User: The target is an EfeO-type cupredoxin-like domain-containing protein: MVKRALAIAGLALSLTMTQALLAASAWAETPTFTLTFKEDGTFEPQRLEVPAGRFKINLINESKVPVEFESLPLRKEKVLGPGLSSFLVFKISKPGEYPFFDDFHQSVKGTLVVKPAQ

The starting nanobody is: QVQLQESGGGLEQPGGSLRLSCATSGVIGIFLRQGWYRQAPGKQRELVATFLSDGSALYADFVEGRFTISRDNAKNTVYLQMNGLRPEDTAVYYCHAKYTDLVLGLPAHYWGQGTQVTVSS

Computed backbone of the complex, before any changes:
Amino acid sequence: MVKRALAIAGLALSLTMTQALLAASAWAETPTFTLTFKEDGTFEPQRLEVPAGRFKINLINESKVPVEFESLPLRKEKVLGPGLSSFLVFKISKPGEYPFFDDFHQSVKGTLVVKPAQ
Amino acid sequence: QVQLQESGGGLEQPGGSLRLSCATSGVIGIFLRQGWYRQAPGKQRELVATFLSDGSALYADFVEGRFTISRDNAKNTVYLQMNGLRPEDTAVYYCHAKYTDLVLGLPAHYWGQGTQVTVSS
Repeated sequence: MVKRALAIAGLALSLTMTQALLAASAWAETPTFTLTFKEDGTFEPQRLEVPAGRFKINLINESKVPVEFESLPLRKEKVLGPGLSSFLVFKISKPGEYPFFDDFHQSVKGTLVVKPAQ
Repeated sequence: QVQLQESGGGLEQPGGSLRLSCATSGVIGIFLRQGWYRQAPGKQRELVATFLSDGSALYADFVEGRFTISRDNAKNTVYLQMNGLRPEDTAVYYCHAKYTDLVLGLPAHYWGQGTQVTVSS
């Protein structure tokens, strides 16, 4: 069982008497974000800020109709049935703004804002 | 040009069955999905069912297991088997297809002319 522990290699030099090397390991979880498709045919947030690199977006369809995440420049799409949830994993190295939309509600547009990695 | 030809609509009694067909011709692209929408008078067009590129199917909640979508890849034809028909299923049913346009590398949408389904009350 892998524990999620904050382990930082930088703690080794300043250990006080109480430490085993508490490498508070900063194993960063894959950054995870949520996009919610609402009953009124919109989604939230319309501007979703994410870091460059690998990340996950949870997709939640709160409506009674099908919805879709679709981004043409990212060549990504996922269709969700009514009331279902799913996710997409991304690997995007280039910062920038990437448009997306719901192909079942095409007038509603969003932007995936990819920021430089920390 | 991609063309969609619908057939199989008509008049039926409650509890009856109909099978809609949508034959696709002129395909110059990569299949993404194909299915059926319906529009009743005074209502917005709504998805009924769609067959996805991974071979799975998606249905609107109101279908309640009564309809089945399938695809014959050899004939480029999608079928909607409609069982347990109800008066509220009365609508014009439109075939819809989505393909990647190979010239532009972008999705394209195609619509059929519609076929009337009427379920007597």

All structures and binding outcomes here are computed, not measured.

Round 1 makes T100→I and V103→R in the binder's CDR3. What happens?

Expert: Neither original residue keeps contact with the target, and predicted affinity is essentially unchanged. The replacements find no partners either, so the starting design remains the current lead.

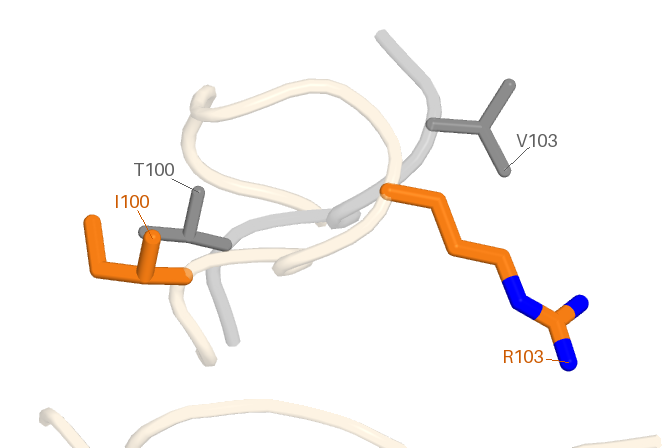
T100→I and V103→R, with old side chains gray and new ones orange; target residues, blue elsewhere, are too distant to appear. Here and below, any dashes link polar atoms that lie close in one sampled model; the text goes by what most predictions agree on, which may be fewer bonds.

User: Round 2 tries L32→R in CDR1.

Expert: L32 only grazes target E77. Predicted affinity rises, and this becomes the current lead. R32 also just grazes E77, while binder L52 now rests against target V79. That packing and a positive charge near the glutamate may both contribute.

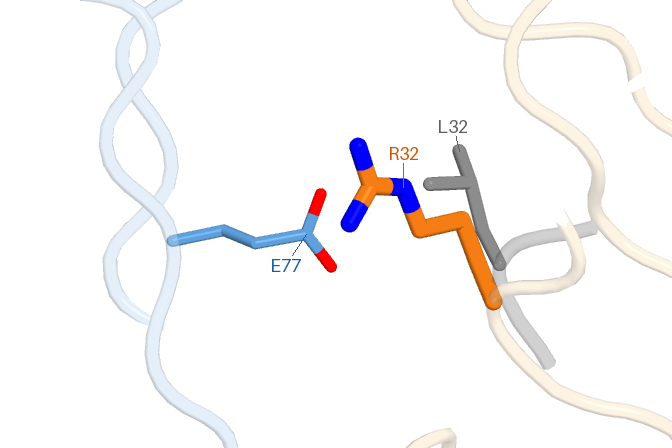
L32→R beside target E77.

User: What about Y59→W in CDR2 with K98→A in CDR3, in round 3?

Expert: Y59 brushes target P82, and K98 forms salt bridges with target E68, E70, E77 and D103. The variant is predicted to bind far more weakly and is dropped. It has no reliable pose. Removing the charge facing that acidic cluster is a likely cause, though the substitutions are not separated.

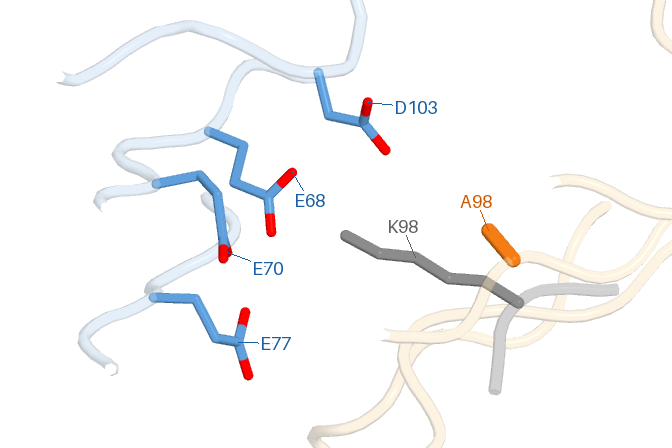
K98→A with target E68, E70, E77 and D103.

User: Round 4 pairs R33→V in CDR1 with H109→N in CDR3.

Expert: R33 makes a salt bridge to target D103 and lies against F104; H109 lightly touches target D103 and Q106. Predicted affinity falls sharply, so the current lead stays. The new contacts are uncertain. Valine lacks arginine's charge and reach, but H109→N may share the blame.

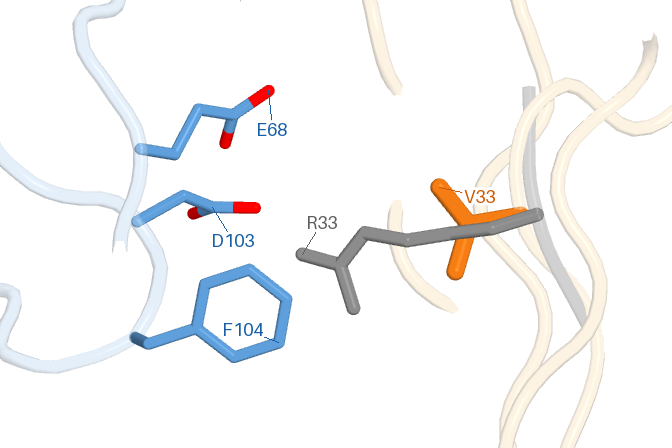
R33→V, overlaid on the earlier pose, with target E68, D103 and F104.

User: And A108→L in CDR3, for round 5?

Expert: A108 has no lasting target contact. Predicted binding holds level, and the substitution is not kept. Leucine makes no steady contact either, so its extra bulk seems to go unused.

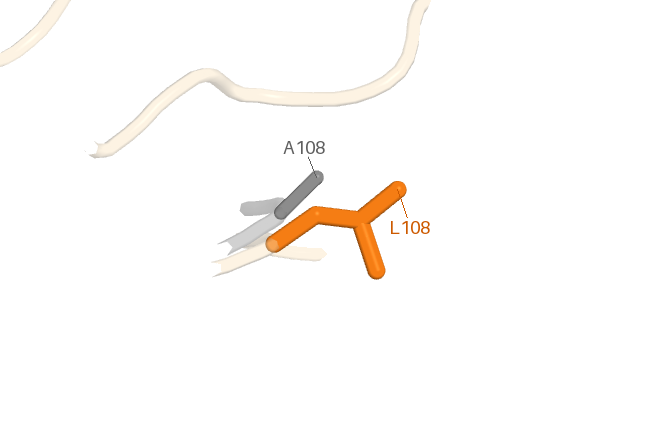
A108→L, with no target residue near enough to draw.

User: Round 6 is L102→Y, also in CDR3.

Expert: L102 does not steadily engage the target. The variant is expected to bind about as well as the current lead, which stands. Y102 finds no partner, and although binder R32 gains a salt bridge to target E77, no clear benefit follows.

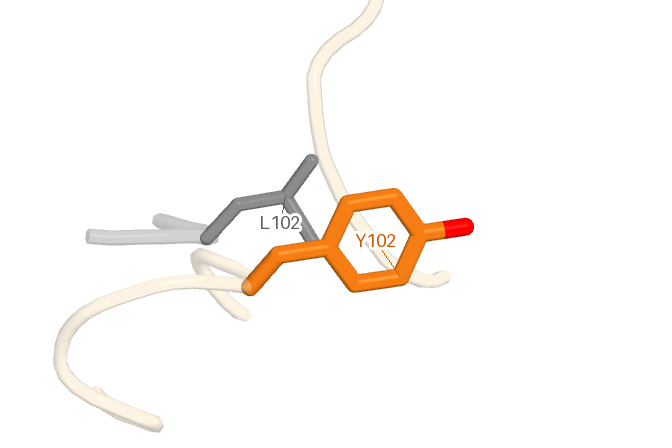
L102→Y, with no target residue within drawing range.

User: How do L52→E and L58→D in CDR2 fare in round 7?

Expert: L52 sits against target V79, and L58 against target P66 and G81. The pair is expected to hurt badly and is discarded. No dependable pose emerges. Carboxylates probably suit this nonpolar patch poorly, since burying them costs their contact with water, but either substitution could dominate.

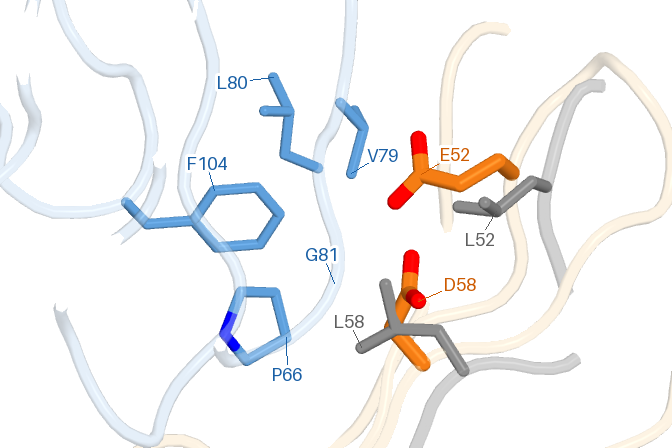
L52→E and L58→D with target P66, V79, L80, G81 and F104.

User: Round 8 makes G105→L in CDR3.

Expert: G105 skims target R75. Predicted affinity hardly moves, so glycine stays. Leucine does pack against R75, but that contact apparently adds little.

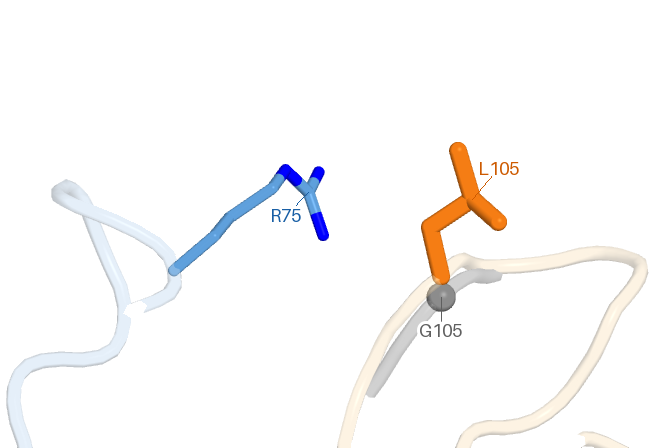
G105→L beside target R75.

User: Round 9 combines R33→T and Y59→N.

Expert: R33 pairs with target D103 and leans on F104, while Y59 grazes target P82. This variant is predicted to bind more weakly and is set aside. It cannot be placed with confidence. Threonine cannot supply the salt bridge, a plausible cause, although Y59→N may matter too.

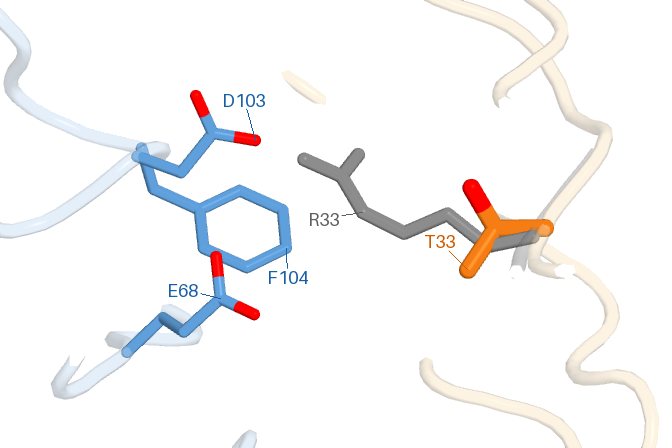
R33→T, overlaid on the earlier pose, with target E68, D103 and F104.

User: What comes of round 10, I28→T in CDR1 with G105→L?

Expert: I28 has no stable target contact, and G105 just reaches target R75. Predicted affinity rises, and both substitutions enter the current lead. T28 makes no steady contact, L105 only brushes R75, and binder R32 gains a salt bridge to target E77.

Since G105→L alone is neutral, I28→T seems to matter, by itself or in combination. It may adjust CDR1, but the same bridge brings no gain in round 6, so the contacts do not fully explain this.

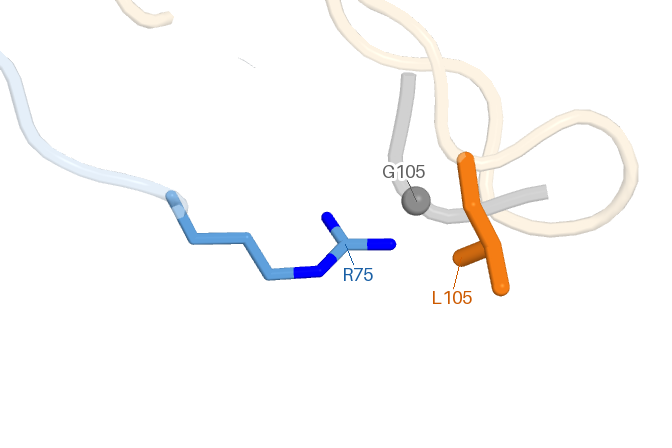
G105→L near target R75.

User: Round 11 tries L52→S alone.

Expert: L52 packs against target V79. Predicted affinity falls steeply, so leucine is retained. There is no trustworthy pose, but small, polar serine presumably cannot cover the valine. With round 7, this suggests the position needs nonpolar bulk.

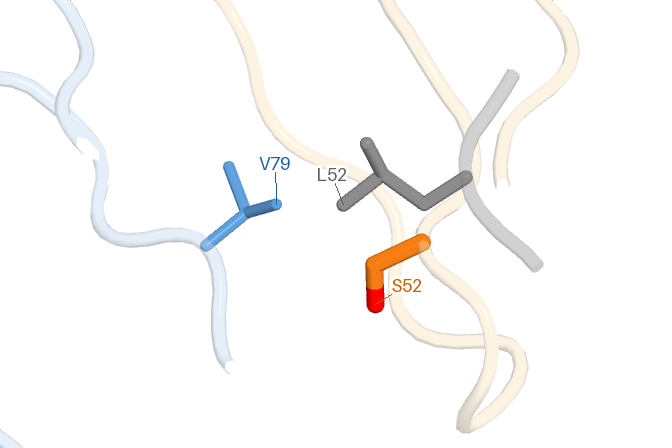
L52→S beside target V79.

User: And R33→N in round 12?

Expert: R33 now forms salt bridges with target E68 and D103 and rests on F104. The substitution is expected to hurt greatly and is rejected. Its pose is unresolved, but the loss traces to this position alone. Like valine and threonine, asparagine is short and neutral, so length, charge or both appear necessary.

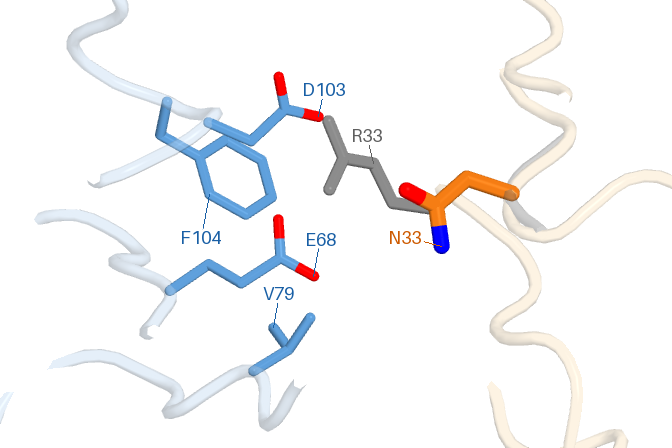
R33→N, overlaid on the earlier pose, with target E68, V79, D103 and F104.

User: Round 13 brings K98→Y and H109→T.

Expert: K98 bridges to target E68, E70, E77 and D103, and H109 hydrogen-bonds to target D103 and Q106. Much weaker binding is predicted, and neither is kept. No convincing pose results. Tyrosine lacks the charge and threonine may be too short for those hydrogen bonds, but their effects cannot be told apart.

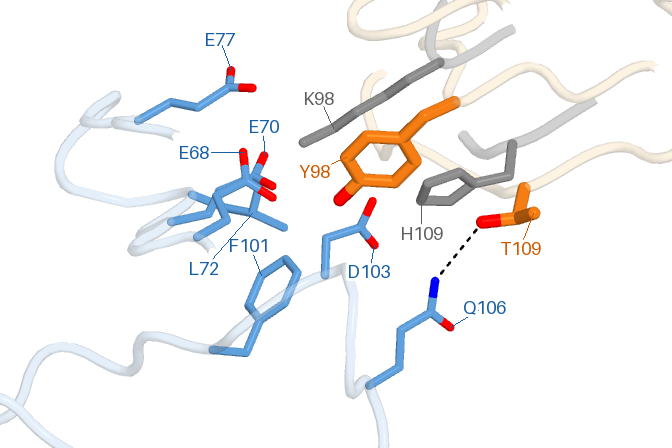
K98→Y and H109→T with target residues including E68, E70, E77, D103 and Q106.

User: What does K98→L do in round 14?

Expert: K98 has those same salt bridges and also packs against target D103. Predicted affinity falls a long way, leaving the current lead in place. Leucine's contacts cannot be assigned. Alanine, tyrosine and leucine differ in size but are all uncharged, which points to positive charge as the need here.

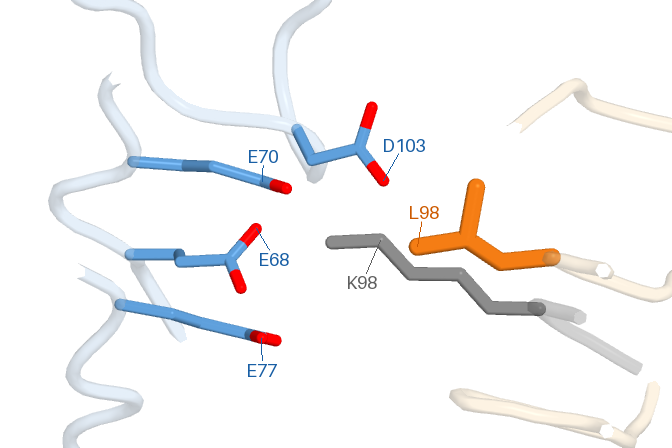
K98→L with target E68, E70, E77 and D103.

User: Round 15 joins T100→V with L102→Y.

Expert: Neither T100 nor L102 holds a target contact. The variant is predicted to bind more tightly and becomes the current lead. V100 packs against target L72, Y102 against L72 and R75, and binder L105 against target L72 and P73. Binder K98 loses its bridge to target E77.

The nonpolar cluster around L72 probably outweighs that loss. L102→Y is neutral in round 6, so it may depend on V100 or L105, but neither new substitution can be credited alone.

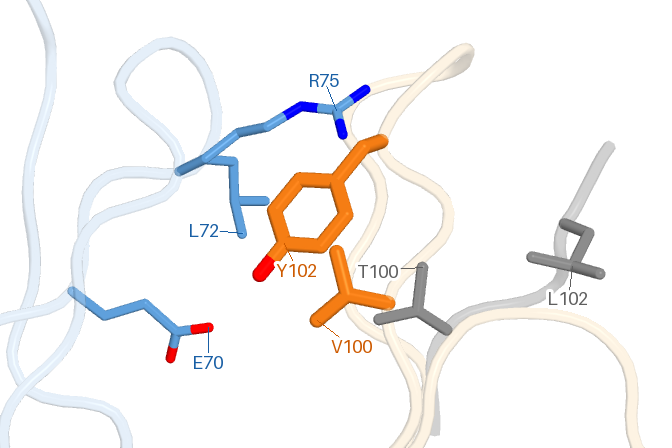
T100→V and L102→Y with target E70, L72 and R75, the old binder overlaid on the new pose.

User: Round 16 applies A108→L to this design.

Expert: A108 still lacks a steady target contact. The substitution is expected to help and joins the current lead. L108 makes no steady contact itself, but neighboring P107 now packs against target F101. Given the neutral round 5, leucine may act indirectly, shaping a CDR3 that has since changed.

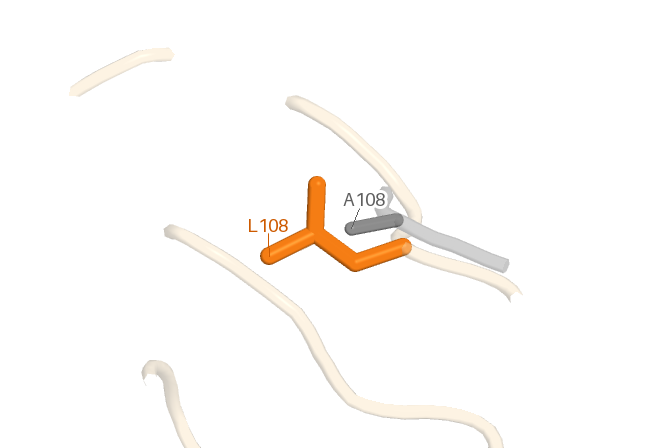
A108→L, with no target residue close enough to show.

User: Which design is best overall, and what does this target want?

Expert: The round 16 design is best, carrying I28→T, L32→R, T100→V, L102→Y, G105→L and A108→L. It is predicted to bind far more tightly than the start, with a confidently modelled interface. Its sequence is: QVQLQESGGGLEQPGGSLRLSCATSGVTGIFRRQGWYRQAPGKQRELVATFLSDGSALYADFVEGRFTISRDNAKNTVYLQMNGLRPEDTAVYYCHAKYVDYVLLLPLHYWGQGTQVTVSS

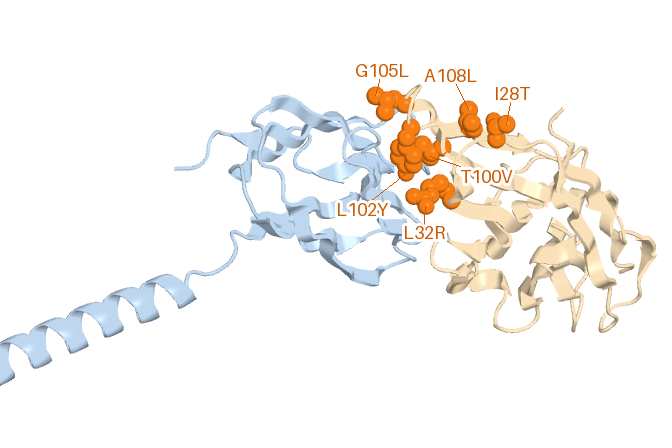
The final complex, with the target pale blue, the binder pale orange and side chains that differ from the start as orange spheres.

The predictions favor long, positive side chains facing the target's acidic patch: binder K98 at E68, E70 and D103, binder R33 at D103 and the adjoining F104, and binder R32 at E77. Binder H109 adds hydrogen bonds to target D103 and Q106, though it is never changed alone.

Around those charges, they favor nonpolar packing. Binder L52 covers target V79, while L58 and framework L47 meet target P66. In CDR3, V100, Y102 and L105 gather around target L72, and P107 rests on target F101. Binder T28 and L108 seem to help indirectly.

They argue against neutral replacements at binder positions 33 and 98, a small polar residue at 52, and acids at 52 and 58 together. A substitution that is neutral in one design can still improve predicted binding once its neighbors change.